A binder for this bacterial beta-lactamase-like protein faces a mixed surface, where aromatic and aliphatic side chains lie among charges of both signs and exposed loop backbone. It must cover the nonpolar groups while compensating any polar ones that it deprives of water.

Target sequence: MLFKQLFEPVSSTYTYLLACPETGQCALIDPVIDTTKRDLEILQALDLKLTYTIDTHVHADHLTGALKLKQLTGSQICYPAMDQFSCVDIGLREGESFSIGNIELHPLFTPGHTDTHHCYIVNDQTHTLLFSGDALLIDACGRTDFQQGDATSLYHSIRDKLFTLPDETLVYPAHNYEGRFISTIAQEKKRNPRIKESTSLEDFTTIMNNLDLPYPQKIDFAVPGNHMCGQCPPDVPEEFRAPCNPYDQG

Starting minibinder, 70 residues: MKKLSDEQIYEQILDSARALSGGKISEETLEEIAKDVLEEAEEEGLLDKYDNPNEGQDFIMDSIREKISQ

This is the structural model for those sequences.
């Protein structure tokens, strides 16, 4: 399996490239509209044609690259089937593996950051990889105060699902704000300040209620746009509108 | 994302080496690996580019994978 972790510095989003060298099929997990040119340049340098884009959830901090990448490459848009958006080509479901050539991707329903959030699990020859979206982060977790989020749901998604994965499972988050790349399930169980293994539901809910996080700057256009797979709404502020031009590669 | 200090970059490299080792390498050896990777990144001029992590990240992760396999 060919693998790349790609950082978008404005939203602090990680995009993940998974490619099957034997078939040439590949996917981008959580692509960002602002980095479409970078993504195409990397794919061209690797002699890859993008087959799929895969979103973990409806993002609040950026517009997904899904629609723009489809228009530029013919890639198919994959979201959690629960979202039921008409722009989605392939709905992904827990309990149903999805193939990217010889790579098998296993969706896992992990609500709490949003009500339809999914993680994706991939096994390679050496590791189990968890693409945790905004459910589990490195030394953190996703906020639960928007998008039908719920702290109790997030607690159970992490404790009863993610923390049952093998301890050496690699955690690849959708975001990091402190230059961290990777963690493990073992590490997050031991030291995660919000939800380590010893944290009770009551303590977790108290922590989440007291976070006092700022209002997400882009949420008012990003969420509606991501319901349309990254189509820019007409009211996108001018300072964020450049990636919306269909001839702007990013 | 703000520019990282050398100490923050070292801690990031060390955590990445811990994760990739799968618990099979001693902490002392992981600390040596992280120090060596940081020095190589500095020699390549990548520490000034670490606030643009895609270029520096690929170098660091490849260096970690090489050293944990030795």
């Amino acid at each position: 399996m060919l693998f790349k972790q790609l950082f978008e510095p404005v939203s602090s989003t990680y995009t993940y490239l998974l490619a099957c060298p034997e078939t040439g099929q590949c996917a981008l997990i959580d692509p960002v509209i602002d980095t479409t040119k970078r993504d195409l340049e990397i794919l061209q340098a690797l002699d890859l044609k993008l087959t799929y884009t895969i979103d973990t959830h409806v993002h609040a901090d950026h517009l997904t690259g899904a629609l723009k990448l489809k228009q530029l490459t013919g890639s198919q848009i994959c979201y959690p089937a629960m979202d039921q958006f008409s722009c989605v080509d392939i709905g992904l479901r827990e309990g149903e593996s999805f193939s990217i050539g010889n790579i098998e991707l296993h969706p896992l329903f992990t609500p709490g950051h949003t009500d339809t959030h999914h993680c994706y699990i991939v096994n390679d020859q050496t590791h189990t990889l968890l693409f945790s979206g905004d459910a589990l982060l490195i030394d953190a977790c996703g906020r639960t105060d928007f998008q039908q989020g719920d702290a109790t749901s997030l607690y159970h998604s992490i404790r009863d699902k993610l923390f049952t994965l093998p301890d050496e499972t690699l955690v690849y988050p959708a975001h990091n704000y402190e230059g961290r790349f990777i963690s493990t399930i073992a590490q997050e169980k031991k030291r995660n300040p919000r939800i380590k293994e010893s944290t009770s539901l009551e303590d977790f809910t108290t922590i989440m209620n007291n976070l006092d996080l700022p209002y997400p700057q882009k949420i008012d256009f990003a969420v509606p746009g991501n319901h349309m797979c990254g189509q820019c709404p007409p009211d996108v502020p001018e300072e964020f509108r450049a990636p919306c031009n269909p001839y702007d590669q990013g | 994302m703000k520019k990282l200090s050398d100490e923050q970059i070292y801690e990031q490299i060390l955590d990445s080496a811990r994760a990739l080792s799968g618990g099979k390498i001693s902490e002392e050896t992981l600390e040596e690996i992280a120090k060596d990777v940081l020095e190589e990144a500095e020699e390549e001029g990548l520490l000034d580019k670490y606030d643009n992590p895609n270029e520096g990240q690929d170098f660091i992760m490849d260096s970690i994978r090489e050293k944990i396999s030795q």

All structures and outcomes here are computed predictions, not experimental measurements. Each round edits the template, the best design so far, which is replaced only by a variant predicted to bind better. Edited residues always belong to the binder.

## Round 1: M1Q, R18D, D58L

M1 rests on target F7 and G179, R18 lies near the like-charged target R191, and D58 forms a salt bridge with target K4. Together, the edits are predicted to impair binding. All three new residues merely graze the target. Losing the bridge may outweigh any relief from charge repulsion.

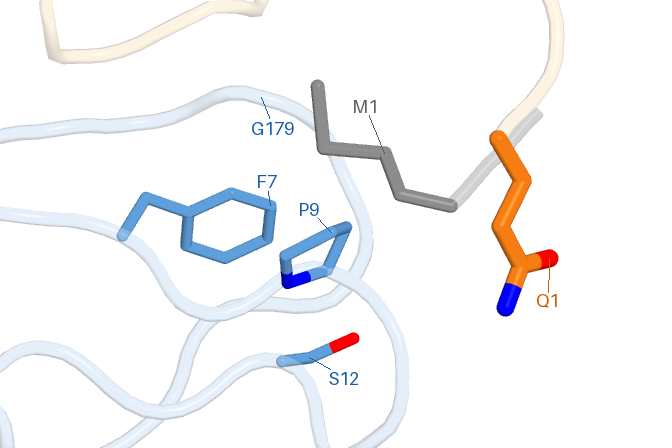
M1Q near target F7, P9 and G179, with the old side chain gray, the new one orange and target residues blue. In every panel, a dashed line is a polar contact in that particular model; a bond that most other predictions lack is treated as absent in the text.

## Round 2: L4A, Q12E, D15G

L4 brushes target E178 and G179. In helix 1, Q12 lies along target G179 to F181, and D15 pairs with target R180 and R191. This set is predicted to impair binding. E12 gains a bridge to R180, but A4 and G15 make no lasting contact. The glutamate seems a poor substitute for an aspartate reaching both arginines.

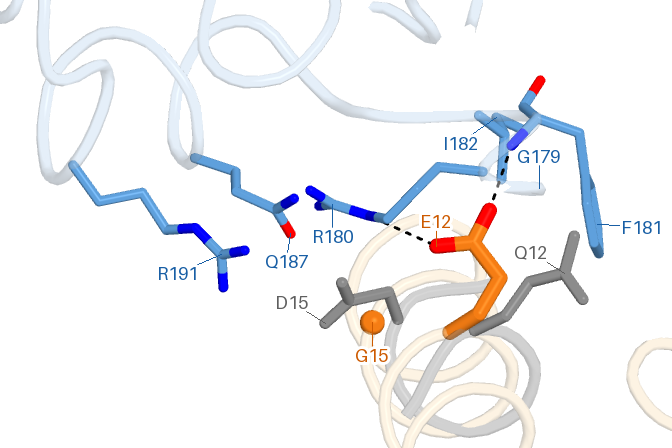
Q12E and D15G with target R180, F181 and R191.

## Round 3: L20A, P53K

The backbone of L20 hydrogen-bonds to target H127, while P53, in helix 3, sits against target F7. The pair is predicted to impair binding severely. The variant cannot be placed reliably on the target, so contacts offer no explanation.

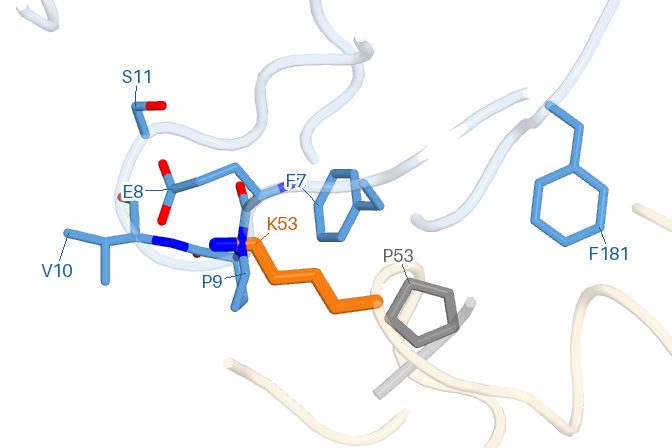
P53K near target F7 and P9, with the variant laid onto the template's pose.

## Round 4: L4F, S26P

Of these loop residues, L4 only skims target E178 and G179, and S26 has no steady partner. The edits are predicted to improve binding, and both enter the template. F4 settles against E178 and G179, plausibly because a flat ring covers a glycine-containing loop well. P26 makes no steady contact but might stiffen the binder.

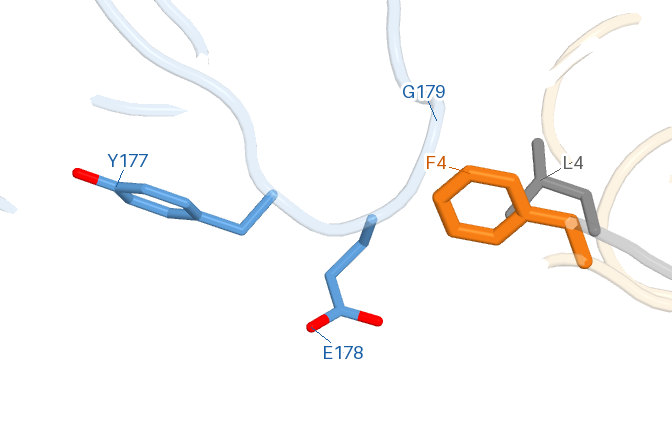
L4F beside target Y177, E178 and G179.

## Round 5: F4R, N54W

F4 covers target E178 and G179; N54 touches target L6 and F7 and hydrogen-bonds to the F7 backbone. Replacing them is predicted to impair binding. W54 reaches target F7, Y14, G179 and F181, trading the backbone bond for one to Y14, while R4 hardly meets G179. The broader tryptophan contact apparently cannot repay the losses.

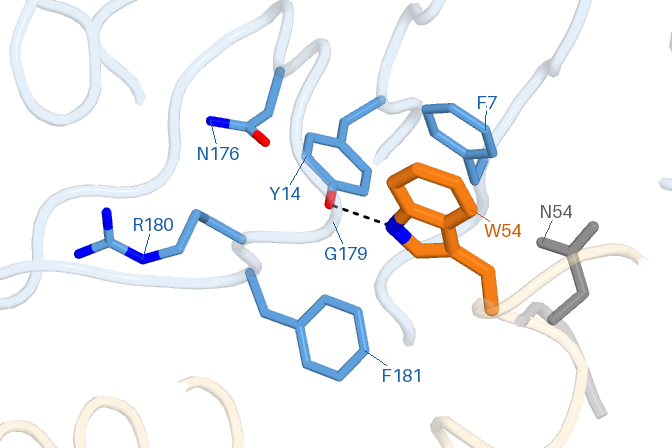
N54W near target F7, Y14 and F181, with the old binder laid onto the new pose.

## Round 6: S16A, G22M, D58E

S16 grazes target F181 and I182, loop residue G22 has no steady contact, and D58 pairs with target K4. The combination is predicted to improve binding and becomes the template. A16 nestles against F181, M22 reaches target H127 and E168, and E58 keeps the bridge. Added packing with the charge pair intact is a likely reason, though no edit is isolated.

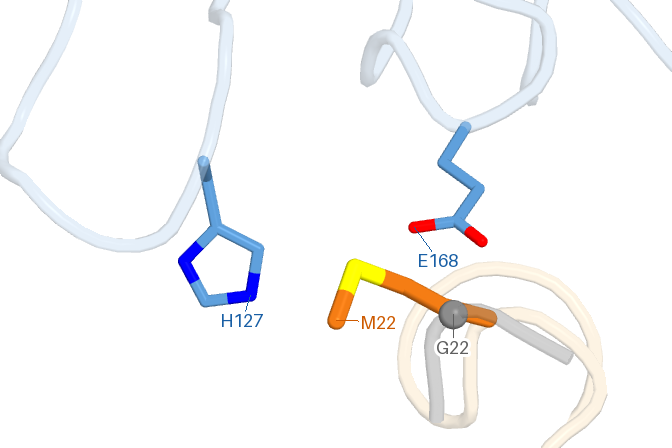
G22M beside target H127 and E168.

## Round 7: K3R, Y50L, Q57K

K3 brushes target Y177. Y50 lies on target F7 and P9 and hydrogen-bonds to target S12, while Q57 bonds to target Q5 and touches F181. These edits are predicted to impair binding. R3 gains a bond to the Y177 backbone, but L50 nearly loses contact, and K57 meets F7 and F181 without a hydrogen bond. Lost packing and an unpartnered charge may both contribute.

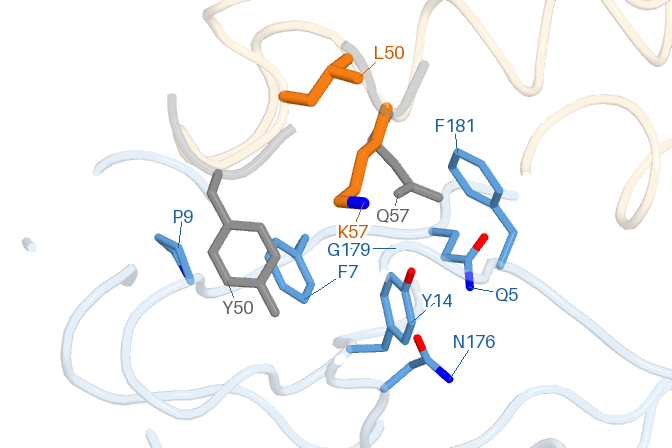
Q57K and Y50L with target Q5, F7, P9 and F181.

## Round 8: K49R, N54K

Loop residue K49 touches target F7, G179 and F181, hydrogen-bonding to Y14 and the backbone of G179 and R180. N54 now rests on target R38. The edits are predicted to leave binding about unchanged, and the template stays. R49 retains G179 and F181, while K54 meets R38 and target I42; gains and losses may cancel.

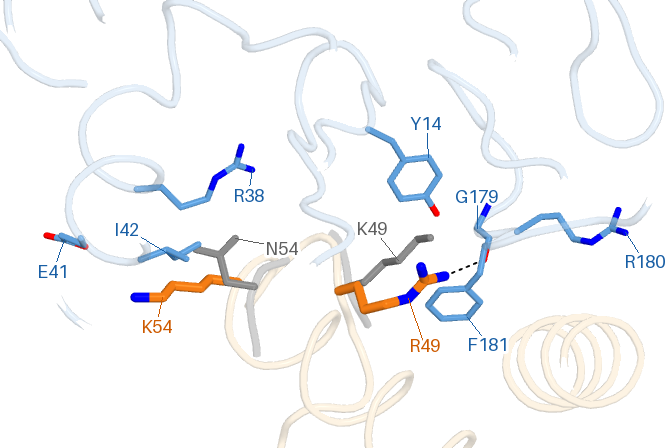
K49R and N54K with target R38, I42, G179 and F181.

## Round 9: N54D, M61R

In helix 3, N54 touches target R38 and M61 touches target F181. Predicted to improve binding, both edits are carried forward. D54 forms a salt bridge with R38, contacts target L6 and bonds to the F7 backbone. R61 hydrogen-bonds to target Q5, and binder Q57 to target Y14. Better polar pairing along the helix probably explains the joint gain.

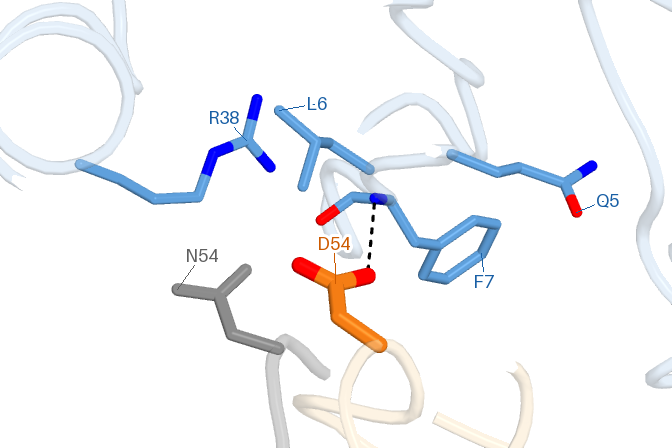
N54D among target L6, F7 and R38.

## Round 10: I60A, R61A

I60 leans on target F181, and R61 bonds to target Q5. Truncating both is predicted to impair binding sharply. The alanines scarcely reach F181, suggesting that lost ring cover, the lost hydrogen bond or both are costly.

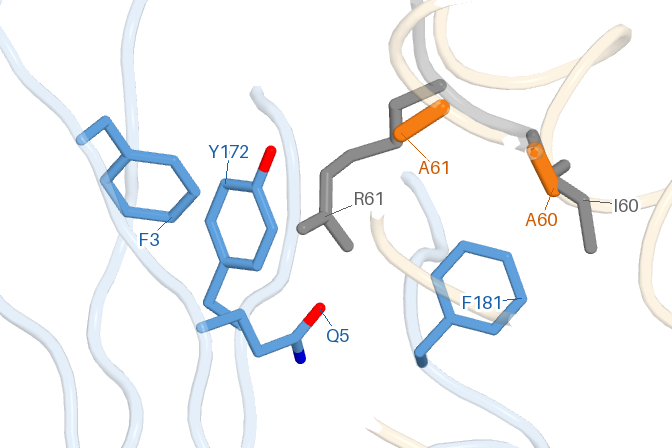
I60A and R61A near target Q5 and F181.

## Round 11: F4Y, D51I, Q57K

F4 lies on target E178 and G179, D51 skims target P9, and Q57 bonds to target Y14 while touching F181. The variant's edits are predicted to impair binding. Y4 adds a bond to the G179 backbone, and I51 meets target F7 as binder P53 leaves it. K57 packs but makes no hydrogen bond, as in round 7, making it a plausible cause.

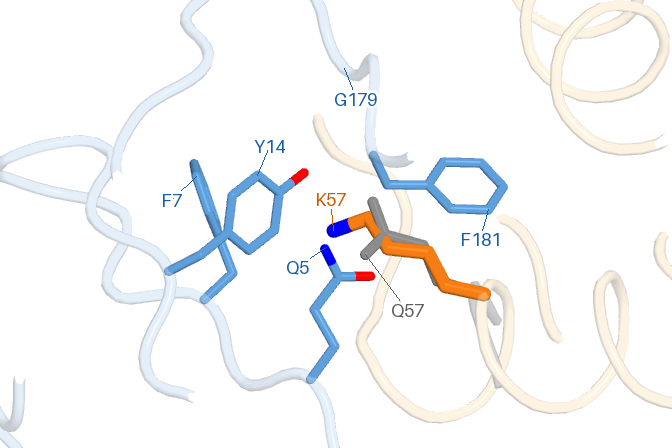
Q57K near target Y14 and F181.

## Round 12: F4L, R61F

F4 covers target E178 and G179, and R61 bonds to target Q5. This pair is predicted to impair binding greatly. L4 makes only glancing contact, while F61 turns to target F181 and I182. Extra nonpolar contact there seems unable to replace the loop packing and hydrogen bond.

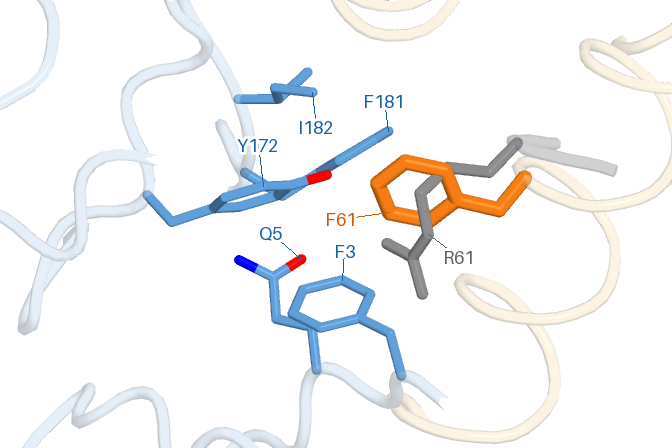
R61F with target Q5, F181 and I182.

## Round 13: K2S, Q57V

K2 forms a salt bridge with target E178, and Q57 engages target Y14 and F181. Shortening both is predicted to impair binding. S2 disengages, and V57 keeps only F181. Either lost polar interaction could be responsible, and valine also suits helices less well.

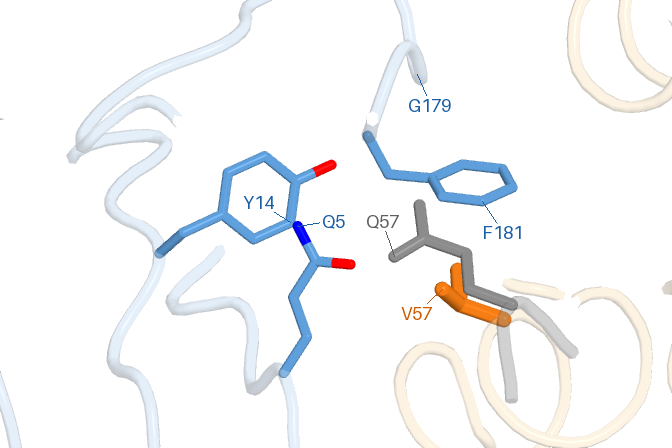
Q57V near target Y14 and F181.

## Round 14: F4L, L20K, D54N

F4 rests on target E178 and G179, L20 touches target I182, and D54 engages target L6, F7 and R38. Together these edits are predicted to impair binding severely. L4 loosens from the loop, K20 brings a charge against I182, and N54 keeps the F7 backbone bond but lacks the R38 bridge. Partly undoing rounds 4 and 9 probably contributes.

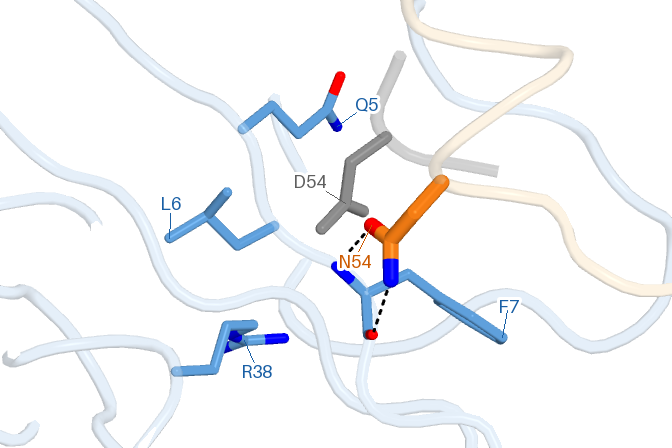
D54N among target L6, F7 and R38.

## Round 15: A19L, E58Q

A19 fits against target I182 and S183, and E58 pairs with target K4. The edits are predicted to impair binding strongly. L19 extends to target T184 and Q187, the pose shifts, and binder D15 loses both arginine bridges. Neutral Q58 loses K4. The bulkier leucine may wedge helix 1 out of position.

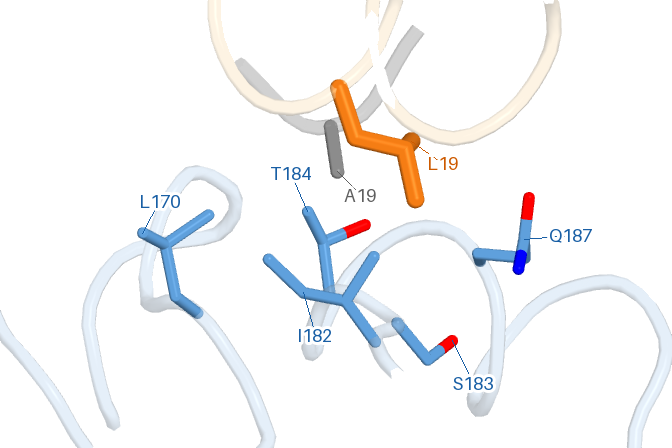
A19L beside target I182, S183, T184 and Q187.

## Round 16: A16W, L20S

On one face of helix 1, A16 meets target F181 and L20 meets target I182. Changing both is predicted to impair binding heavily. W16 spans both target residues, but S20 loses contact and binder D15 loses its bridge to target R191. Moving bulk along the helix appears to spoil its fit.

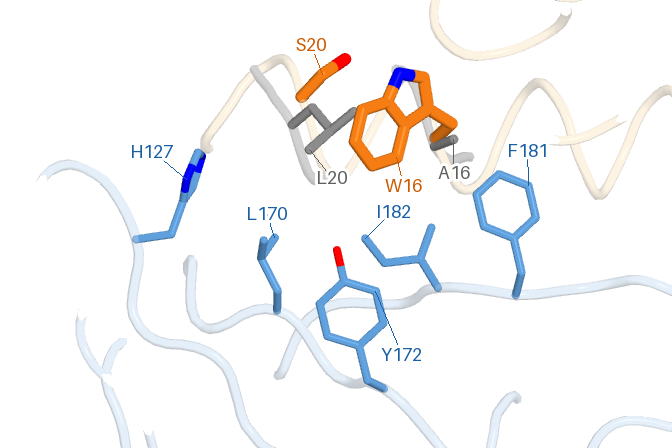
A16W and L20S near target H127, F181 and I182.

## Round 17: D15N, M22L

D15 bridges target R180 and R191, while M22 spans target H127 and E168. These conservative edits are predicted to impair binding. N15 still touches R180 and hydrogen-bonds to R191, and L22 keeps only E168. The aspartate's charge and the methionine's reach may both matter.

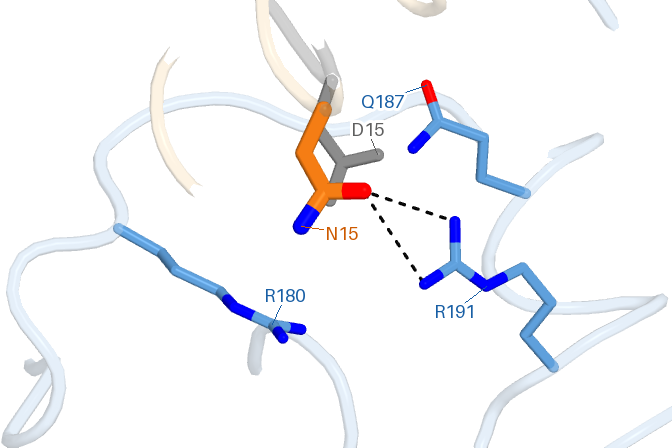
D15N with target R180, Q187 and R191.

## Round 18: M1F, Q12N

M1 touches target F7; Q12 bonds to the backbone of target E178 and rests on G179. The pair is predicted to impair binding sharply. F1 finds no steady partner, while N12 bonds to both backbones and touches target R180. The contacts do not explain so large a loss.

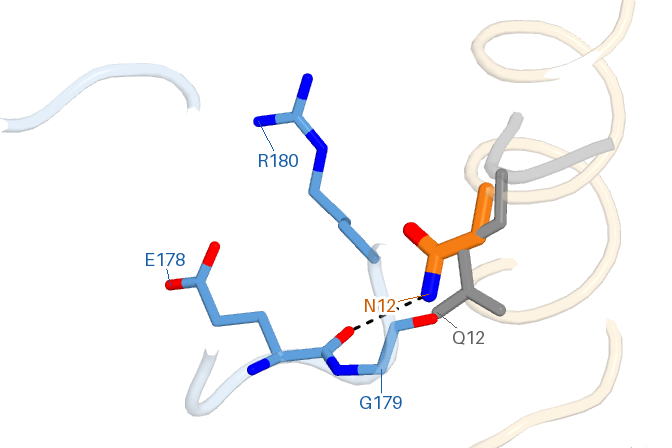
Q12N beside target E178, G179 and R180.

## The resulting design

The best design is the template from round 9, carrying L4F, S16A, G22M, S26P, N54D, D58E and M61R. It is predicted to bind far better than the start.

Final sequence: MKKFSDEQIYEQILDAARALSMGKIPEETLEEIAKDVLEEAEEEGLLDKYDNPDEGQEFIRDSIREKISQ

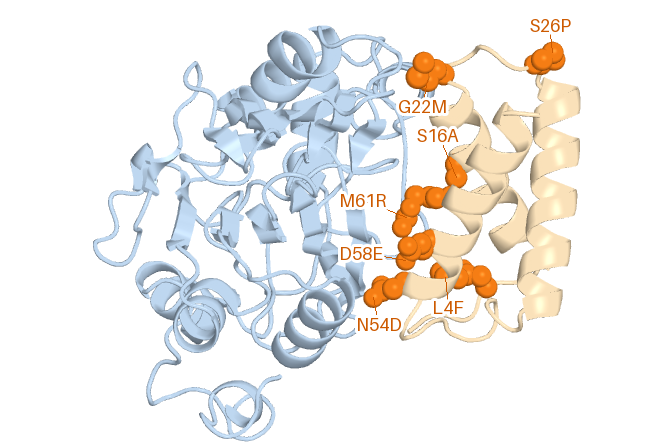
The final complex, with the target pale blue, the binder pale orange and side chains that differ from the start as orange spheres.

## What the target wants

The predictions favor a closely fitted nonpolar patch surrounded by matched polar groups, although every edit was tested with others, so individual roles remain inferences. Target F181 and I182 are best covered by small residues at binder positions 16 and 19 and larger aliphatic ones at 20 and 60. An aromatic ring at 4 suits the target's E178–G179 loop, methionine at 22 reaches target H127 and E168, and binder M1 and P53 cover target F7.

Around this patch, the predictions favor acids at binder position 15 for target R180 and R191, at 54 for target R38, and at 58 for target K4, with lysine at 2 for target E178. Binder Q12, Q57 and R61 supply hydrogen bonds to the target's E178 backbone, Y14 and Q5, respectively. They disfavor bulk at 16 or 19, small or polar residues at 20, removing the paired acids, and trading the hydrogen bonds at 57 or 61 for packing alone.